On a strand of this target, among greasy neighbours, sits a glutamate: a negative charge that a binder must answer while covering the oily surface around it. The target is an ABM domain-containing protein, and the binder is an antibody Fv with a heavy and a light chain. Structures and verdicts here are both computed; no affinity has been measured.

Target: MLIIAGTLTLEPGRREAFLTAAHDTIAQARQAQGCLDFVLSADPLAADRVYVFERWESPRELLAFRGDGPSEDDMSVVVAGDVARYEIASVGPP

Starting design: VH: EVQLVESGGGLVQPGGSLRLSCAASGFTLSKYYIHWVRQAPGKGLEWVGAIRQSKGKTNYADSVKGRFTISADTSKNTAYLQMNSLRAEDTAVYYCARAFHYLIYFGLDYWGQGTLVTVSS VL: DIQMTQSPSSLSASVGDRVTITCRASQVIYFRLAWYQQKPGKAPKLLIYAANYLESGVPSRFSGSGSGTDFTLTISSLQPEDFATYYCQQHLNGTITFGQGTKVEIK

Structure prediction before any mutation:
């Protein structure tokens, strides 16, 4: 089990259009084999920041999904990314 | 199990035409960008163009725009490079490669073996 | 058109050496850089994407760094199988440009 999490920084004023254009990608990801969760969310405080959170059963299933990401036009507004893969050692109550 | 196999290379005269094929297996070709990259003898890599058929997208390098056309046949899981008005400088090994593009990540993760095109009188 | 300039064009090194290759973009590409290895008669192989992320199955002696316009590929301890030509590649705005390549040879 793994988590993909972090942030994207966008050009000013482009976040709402970016998230709207991402709806189909989010829907497709949630139907993909092994996808347990997938979301792109606006930061409530930083106007040009988007949070990425994904949870996958295995790296193989994530790699099988890698081809269906957003179009290059949709991603052209991203100016920085800090998104990482976290391999889960254990799962337990918080 | 992801594989790409180029075919159709050969000797052609200047001004001639040739069609290259890129047969894919182990994945649905139309869902990915398929790129063509060429390498002249003793030279570096040069991007030619790309297609993502599921989104109706094609793009070309300026050096080949108007002469080369990239297409795909979903039923055969195959991409094509149609090369017209060939010139001596088009002589190269032509590779096809699959691109992944996911969030901020991009790479040409699977390549074919290449097919040689020689443009000579 | 974005030019990618690699340095050096070639280098000679011994097994065990630390090797550093640089790549400079003619304009800001942020993180949109990949590195490839190519051996004679073979197709290129993806090593690093998004400037510093290691592709699956690539040995950990390879690392990438940089952002914006200046990028570096490092091989921490050169192995016999690492003698090859290395290319950087940008992918800003749907276009792709490769650097001219850096040939790493046995000293």
């Amino acid at each position: 089990m793994l988590i993909i999490a972090g942030t994207l920084t966008l050009e000013p004023g482009r976040r709402e259009a970016f998230l709207t254009a991402a709806h189909d990608t989010i829907a497709q990801a949630r139907q993909a084999q092994g996808c347990l969760d997938f979301v792109l969310s606006a930061d409530p405080l930083a106007a040009d920041r988007v949070y990425v959170f994904e949870r996958w059963e295995s790296p193989r299933e994530l790699l099988a999904f890698r081809g269906d990401g957003p179009s290059e036009d949709d991603m052209s507004v991203v100016v920085a990314g800090d998104v990482a893969r976290y391999e889960i050692a254990s799962v337990g109550p918080p | 199990e992801v594989q790409l196999v180029e075919s159709g290379g050969g000797l052609v005269q200047p001004g001639g035409s040739l069609r290259l094929s890129c047969a894919a297996s182990g994945f649905t070709l139309s869902k990915y960008y398929i790129h063509w990259v060429r390498q002249a003898p003793g030279k570096g890599l040069e991007w030619v163009g790309a297609i993502r058929q599921s989104k109706g997208k094609t793009n070309y390098a300026d050096s080949v725009k108007g002469r080369f056309t990239i297409s795909a046949d979903t039923s055969k899981n195959t991409a094509y490079l149609q090369m017209n008005s060939l010139r001596a400088e088009d002589t190269a090994v032509y590779y096809c490669a699959r691109a992944f593009h996911y969030l901020i990540y991009f790479g040409l993760d699977y390549w074919g073996q290449g097919t040689l095109v020689t443009v000579s009188s | 058109d974005i030019q990618m300039t690699q340095s050096p064009s070639s280098l000679s090194a011994s097994v065990g050496d630390r090797v550093t290759i640089t790549c400079r973009a003619s304009q800001v590409i942020y993180f949109r850089l990949a590195w490839y290895q190519q051996k004679p008669g073979k197709a290129p192989k993806l090593l690093i994407y998004a400037a510093n992320y290691l592709e699956s199955g690539v040995p950990s002696r390879f690392s990438g760094s940089g952002s914006g316009t200046d990028f570096t590929l490092t091989i921490s301890s050169l192995q016999p199988e690492d003698f090859a030509t290395y290319y950087c590649q940008q992918h800003l705005n749907g276009t792709i440009t490769f650097g001219q390549g850096t040939k790493v040879e046995i000293k």

Numbering runs sequentially along each chain. The glutamate is target E54, near L8, F38, L40 and V52. Helix residues L62, F65, R66, E72 and M75 line another part of the site, and V78, V79 and A80 form a small greasy patch. In the starting design, heavy Y102 hydrogen-bonds to E54, while light F31 covers the small patch. This design is the first running best.

## Candidate 1: heavy F100V, light Y30I, light E55T

Up, down, or flat: predicted binding after heavy F100V in CDR-H3, light Y30I in CDR-L1 and light E55T in CDR-L2?

Down, so the starting design stays. Heavy F100 rests on target R66, and V100 hardly reaches it. Light I30 still covers V79, as Y30 does. Light E55 forms a salt bridge with R66 that T55 cannot make, and heavy Y102 loses its contact with F65. The lost charge pairing may contribute, but the three edits come together and can't be separated.

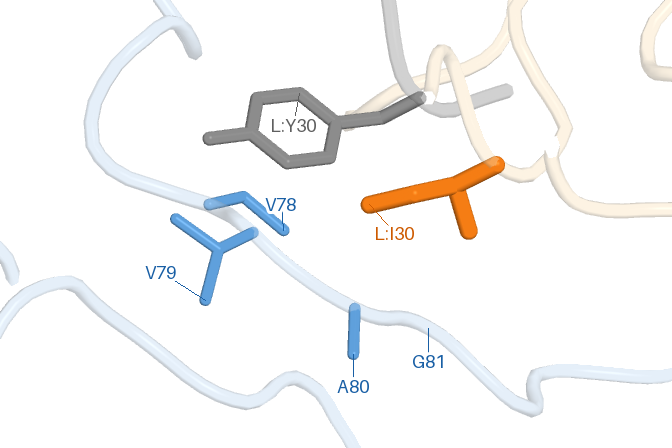
Close-up of light Y30I near target V78, V79, A80 and G81, with the old side chain in gray, the new one in orange and the target's residues in blue. Each close-up shows one of several predicted models, with close polar atoms joined by dashes; the text follows the consensus of the predictions, so the two can differ.

## Candidate 2: light F31H

Does the light F31H variant, edited in CDR-L1, hold on to the target more tightly?

Seemingly not; its predicted grip loosens, and the running best is unchanged. F31 lies against target V78, V79 and A80. The model gives no reliable placement for H31, so its new contacts can't be read. A plausible reason is polarity: histidine is more polar than phenylalanine and suits a greasy patch less well.

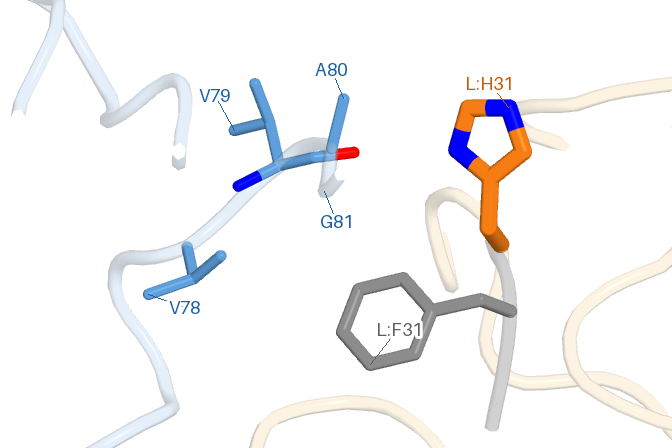
Close-up of light F31H with target V78, V79, A80 and G81.

## Candidate 3: light N93T

Is binding lost with light N93T, in CDR-L3?

No, it's preserved in the prediction, at about the level of the running best, which stays. N93 has no lasting contact with the target, and T93 only grazes E72. With so little at stake before or after, a flat result is unsurprising.

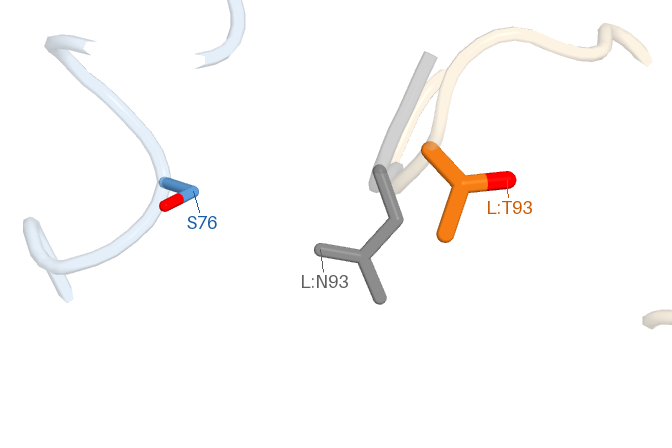
Close-up of light N93T with target S76.

## Candidate 4: heavy L103I

Does the heavy L103I variant, edited in CDR-H3, show enhanced affinity over the running best?

No, the predicted affinity is comparable, and the edit is not carried forward. L103 lightly grazes several target residues, among them L40, V52, E54 and M75. I103 settles against L8 instead, while heavy R52 loses its hydrogen bond to the backbone of G67. Leucine and isoleucine are alike in size and greasiness, which probably explains the small effect.

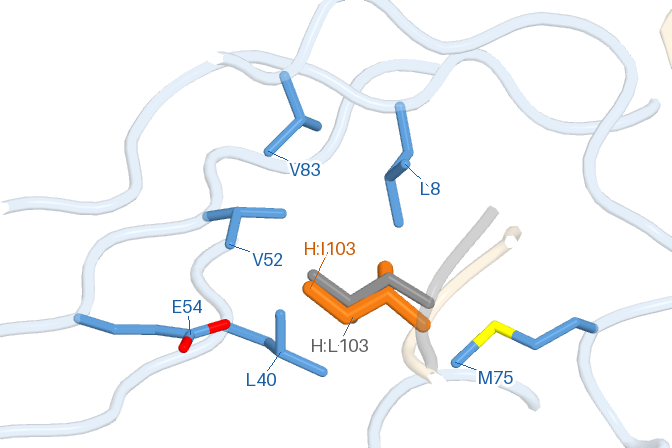
Close-up of heavy L103I with target L8, L40, V52, E54, M75 and V83.

## Candidate 5: heavy L103W

Up, down, or flat: predicted binding after heavy L103W, at the same CDR-H3 position?

Up, and this candidate becomes the running best. Where L103 makes only glancing contacts, W103 lies firmly against target L8, F38, L40, V52, P70, M75 and V83, and also hydrogen-bonds to E54. The likely reason is size: a large aromatic side chain covers more of this greasy surface, and tryptophan still has a polar group to offer the glutamate.

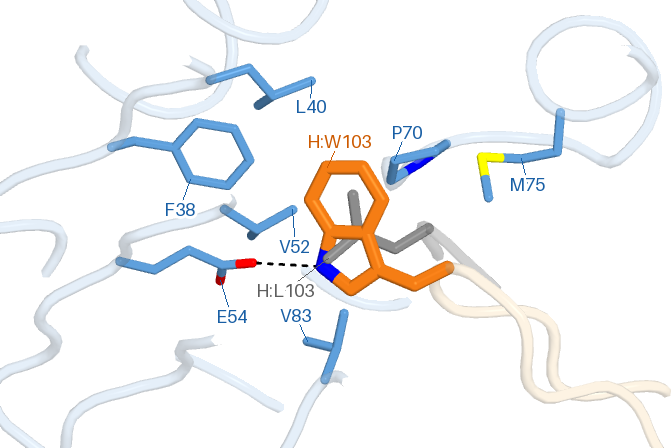
Close-up of heavy L103W with target F38, L40, V52, E54, P70, M75 and V83.

## Candidate 6: heavy H101F

Does the heavy H101F variant, edited in CDR-H3, hold on to the target more tightly?

Seemingly not; its predicted grip stays similar, so W103 alone is still the carried edit. H101 hydrogen-bonds to the backbone of target E72 and rests against that residue. F101 gives up the hydrogen bond, keeps touching E72 and adds M75. Heavy F100 also loses R66. The new greasy contact perhaps offsets what is lost.

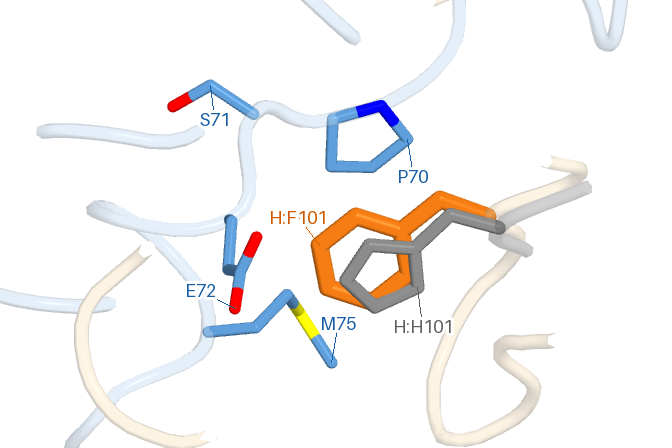
Close-up of heavy H101F with target P70, S71, E72 and M75.

## Candidate 7: heavy F100Q, heavy H101F, light G94S

Is binding lost with heavy F100Q and H101F in CDR-H3 plus light G94S in CDR-L3?

Yes, predicted binding declines, and the running best stays. Q100 drops the contact with target R66, while F101 again touches E72 and M75. S94 gains a hydrogen bond to D73, and light H91 gains both a hydrogen bond and packing at E72. Against that, heavy Y102 loses L62 and W103 loses P70. Lost greasy contact may outweigh the polar gains, though no single edit can be blamed.

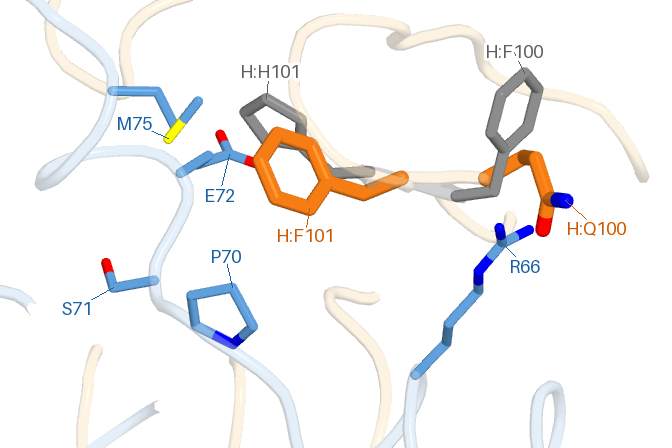
Close-up of heavy H101F and F100Q with target R66, P70, S71, E72 and M75.

## Candidate 8: heavy W103M, heavy Y105V, light F31L

Does the variant with heavy W103M and Y105V in CDR-H3 and light F31L in CDR-L1 show enhanced affinity over the running best?

No, it is greatly diminished by prediction, and none of the edits is kept. W103 has its broad greasy contact and its bond to E54; Y105 hydrogen-bonds to the backbone of target V83; F31 covers V78, V79 and A80. The model can't place the replacements reliably. All three swap an aromatic side chain for a smaller one, which probably costs contact, but their shares are unknown.

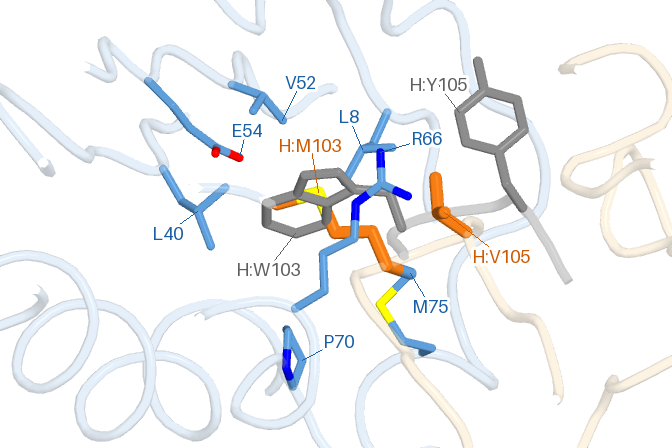
Close-up of heavy W103M and Y105V with target L8, L40, V52, E54, R66, P70 and M75.

## Candidate 9: heavy Y32A, heavy R52K, heavy H101I

Up, down, or flat: predicted binding after heavy Y32A in CDR-H1, R52K in CDR-H2 and H101I in CDR-H3?

Down, so the running best holds. A32 loses Y32's contact with target G67. K52 keeps the hydrogen bond that R52 makes to the backbone of G67. I101 loses both the hydrogen bond and the packing at E72, and only skims R66. Isoleucine's side chain can't hydrogen-bond, a possible part of the cost, but the edits are not tested apart here.

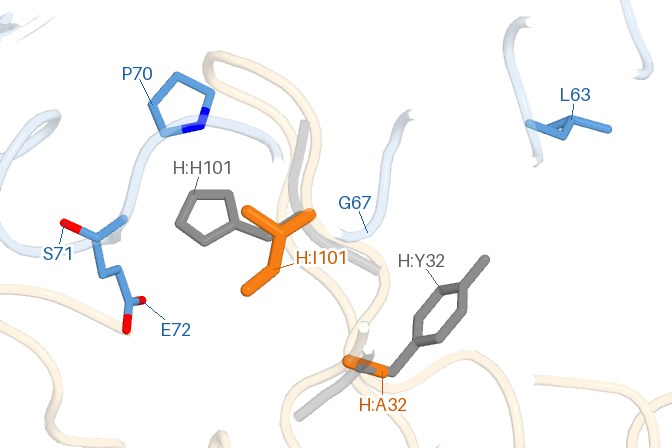
Close-up of heavy H101I and Y32A with target L63, G67, P70, S71 and E72.

## Candidate 10: heavy Y32F, light F31L, light G94H

Does the variant with heavy Y32F in CDR-H1, light F31L in CDR-L1 and light G94H in CDR-L3 hold on to the target more tightly?

Seemingly not; its predicted grip loosens severely, and the running best stays. There are gains: F32 adds target L63, H94 touches E72 and D73 and hydrogen-bonds to D73, and heavy S54 and K55 find hydrogen bonds at D68 and the backbone of G69. But L31 keeps only A80 of its patch, Y102 loses L62 and F65, and W103 trades F38 for F18. Leucine's smaller size may explain the thinner cover on the patch; the size of the fall stays unexplained.

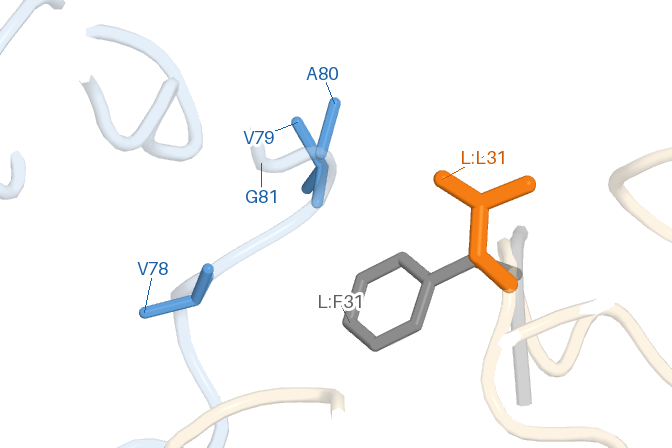
Close-up of light F31L with target V78, V79, A80 and G81.

## Candidate 11: heavy Y102F

Is binding lost with heavy Y102F, in CDR-H3?

Yes, predicted binding declines, and Y102 is kept. It hydrogen-bonds to target E54 and lies against E54, L62, F65, R66, G69 and P70. F102 keeps only E54, L62 and R66, without the hydrogen bond. Phenylalanine is tyrosine without the hydroxyl, so the lost polar partner for E54 is a likely cause.

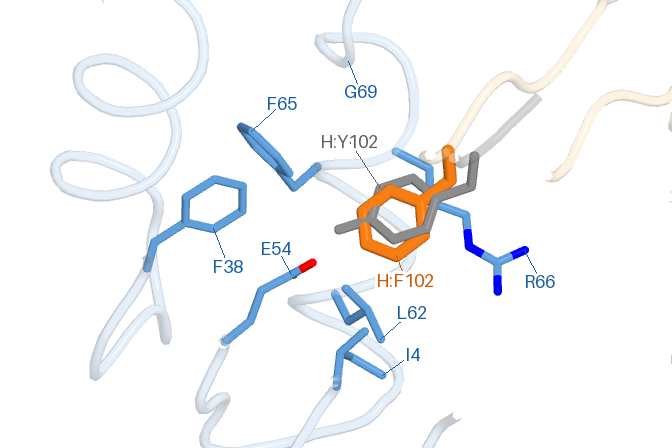
Close-up of heavy Y102F with target I4, F38, E54, L62, F65, R66 and G69.

## Candidate 12: heavy Y102F, heavy F106I, light H91Q

Does the variant with heavy Y102F and F106I in CDR-H3 and light H91Q in CDR-L3 show enhanced affinity over the running best?

No, it is greatly diminished by prediction, and the running best stays. F102 now touches only target I4. I106 and Q91 both gain contact with E72, Q91 with a hydrogen bond, and light Y53 reaches V83. W103 loses L8. The missing hydroxyl at 102 probably hurts again, but the fall is steeper than with Y102F alone, and the contacts don't show which other edit adds to it.

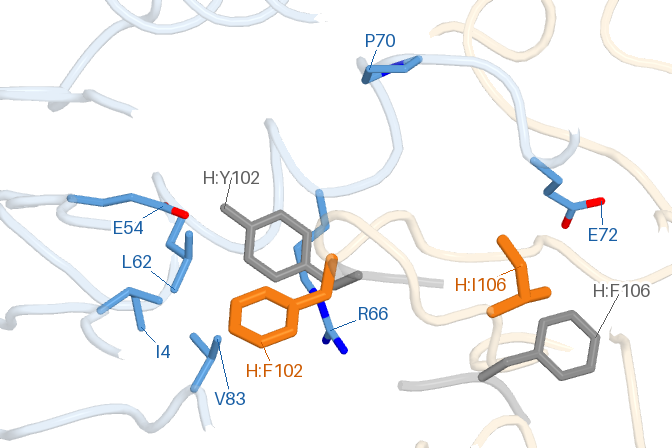
Close-up of heavy Y102F and F106I with target I4, E54, L62, R66, P70, E72 and V83.

## Candidate 13: heavy K57M, heavy Y102L, light F31Y

Up, down, or flat: predicted binding after heavy K57M in CDR-H2, heavy Y102L in CDR-H3 and light F31Y in CDR-L1?

Down, by a wide margin, and nothing is carried forward. K57 forms a salt bridge with target D73, Y102 serves E54 and the helix, and F31 covers the V78–A80 patch. The replacements have no dependable modelled position. Methionine has no charge to pair with D73, and leucine no polar group for E54; either could contribute.

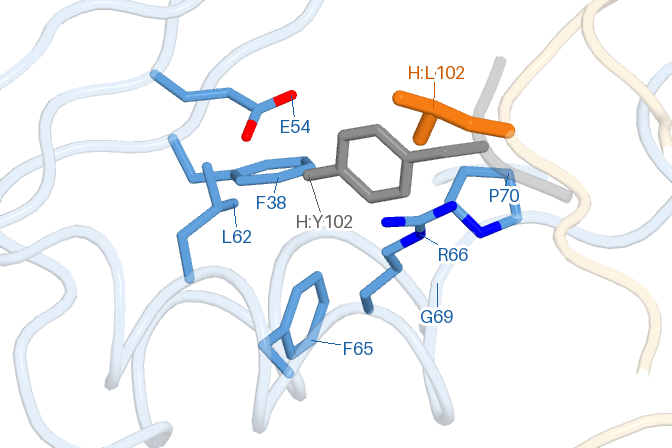
Close-up of heavy Y102L, laid onto the earlier design's pose, with target F38, E54, L62, F65, R66, G69 and P70.

## Candidate 14: heavy D109P

Does the heavy D109P variant, edited late in CDR-H3, hold on to the target more tightly?

Seemingly not; its predicted grip loosens severely, and D109 stays. D109 only brushes target R66, and P109 touches nothing steadily; F100 also lets go of R66. These losses look too small for so large a fall. Proline is unusually rigid, so the edit may disturb the loop itself, though the contacts don't prove it.

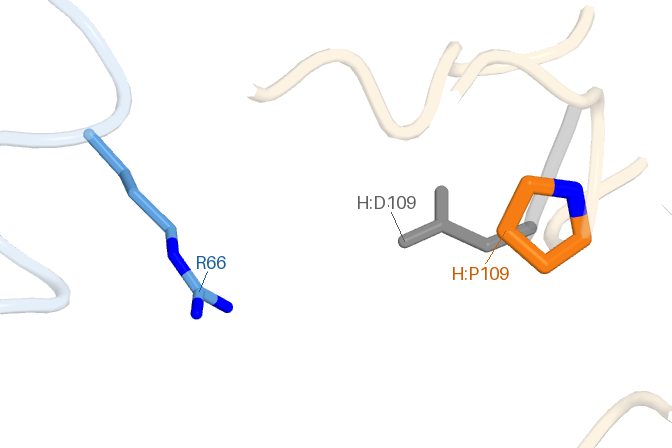
Close-up of heavy D109P with target R66.

## Candidate 15: heavy R52M, heavy Y102M, light F31N

Is binding lost with heavy R52M in CDR-H2, heavy Y102M in CDR-H3 and light F31N in CDR-L1?

Yes, predicted binding declines sharply, and the running best stays. The edits remove R52, which hydrogen-bonds to the backbone of target G67, Y102 with its bond to E54, and F31 on its greasy patch. The new side chains can't be placed with confidence. Methionine at 102 lacks tyrosine's hydroxyl, one plausible cost among three.

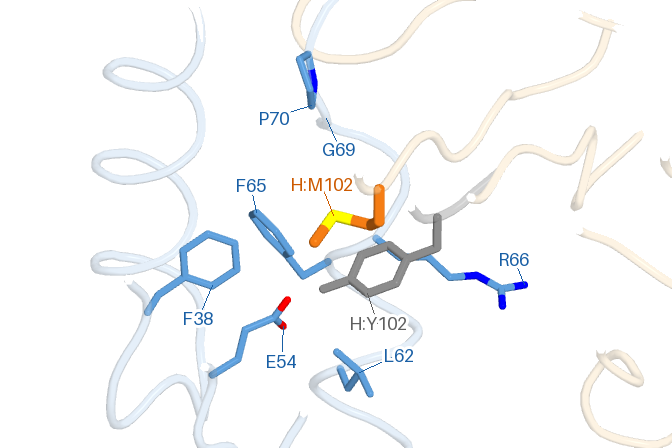
Close-up of heavy Y102M with target F38, E54, L62, F65, R66, G69 and P70.

## Candidate 16: heavy F100Q

Does the heavy F100Q variant, edited in CDR-H3, show enhanced affinity over the running best?

No, the predicted affinity is comparable, so the running best stays. F100 rests on target R66, and Q100 merely skims it. That contact appears to matter little in this design.

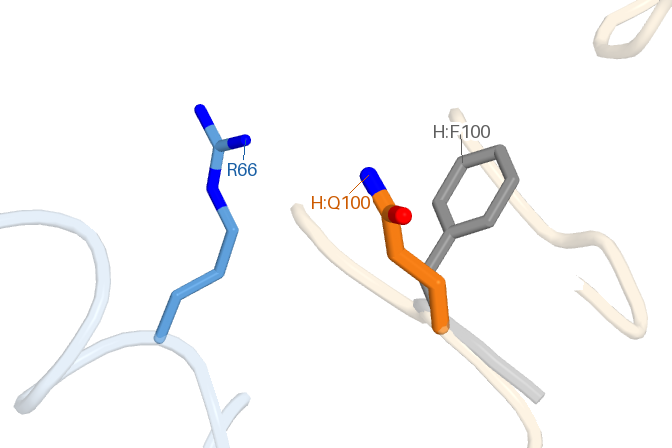
Close-up of heavy F100Q with target R66.

## Candidate 17: heavy Y32A, heavy F100Q, heavy H101F

Up, down, or flat: predicted binding after heavy Y32A in CDR-H1 with F100Q and H101F in CDR-H3?

Up, and all three edits are carried forward. A32 gives up target G67, and Q100 only grazes L63, while F101 touches E72 and M75. Light Y53 gains a hydrogen bond to D82, as heavy Y105 loses its bond to the backbone of V83. F100Q and H101F are each flat alone, and Y32A is never tested alone, so the gain belongs to the set. The contacts don't clearly explain it.

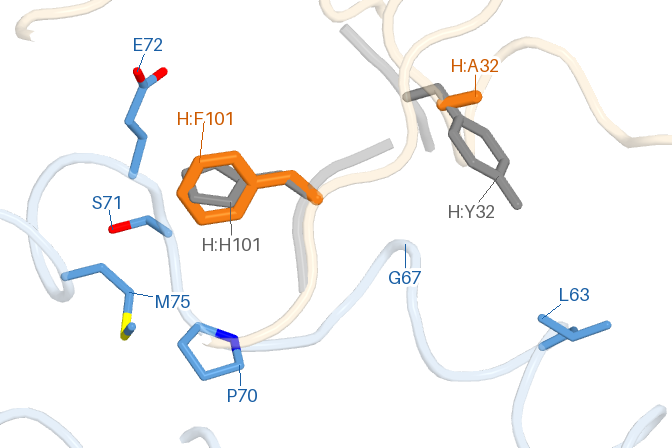
Close-up of heavy H101F and Y32A with target L63, G67, P70, S71, E72 and M75.

## What this target wants

The last candidate is the overall best: the starting design plus heavy L103W, Y32A, F100Q and H101F. It is predicted to bind far better than the start, with moderate confidence in its modelled interface.

Final design: VH: EVQLVESGGGLVQPGGSLRLSCAASGFTLSKAYIHWVRQAPGKGLEWVGAIRQSKGKTNYADSVKGRFTISADTSKNTAYLQMNSLRAEDTAVYYCARAQFYWIYFGLDYWGQGTLVTVSS VL: DIQMTQSPSSLSASVGDRVTITCRASQVIYFRLAWYQQKPGKAPKLLIYAANYLESGVPSRFSGSGSGTDFTLTISSLQPEDFATYYCQQHLNGTITFGQGTKVEIK

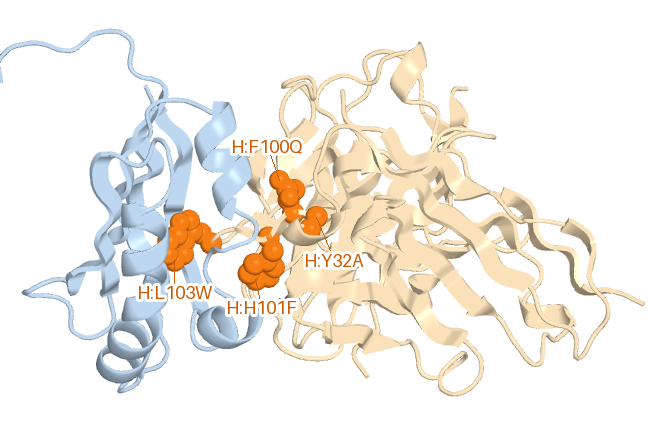
The whole final complex, with the target in pale blue, the binder in pale orange and the side chains that differ from the start as orange spheres.

The predictions favor a large aromatic at heavy 103, where tryptophan covers the greasy strand surface and hydrogen-bonds to target E54. Isoleucine does no better than leucine there. Heavy 102 wants tyrosine, aromatic and able to hydrogen-bond: phenylalanine alone weakens the prediction, and leucine and methionine appear only in combinations that fall far.

Light 31 favors phenylalanine against V78, V79 and A80. Histidine alone does worse, and leucine, tyrosine and asparagine all sit in poor combinations, where their own share is unclear. Positive side chains suit the polar edge: in the final model, heavy K31 pairs with D68, K57 with D73, and R52 hydrogen-bonds to the backbone of G67.

Heavy 100 and 101 look more forgiving, since glutamine and phenylalanine respectively are tolerated there. Alanine at heavy 32 is acceptable within the best set. The clearest thing to avoid is proline at heavy 109. Replacing light G94 is also a risk, though unproven: both attempts come in losing combinations, and in the final model its backbone hydrogen-bonds to E72.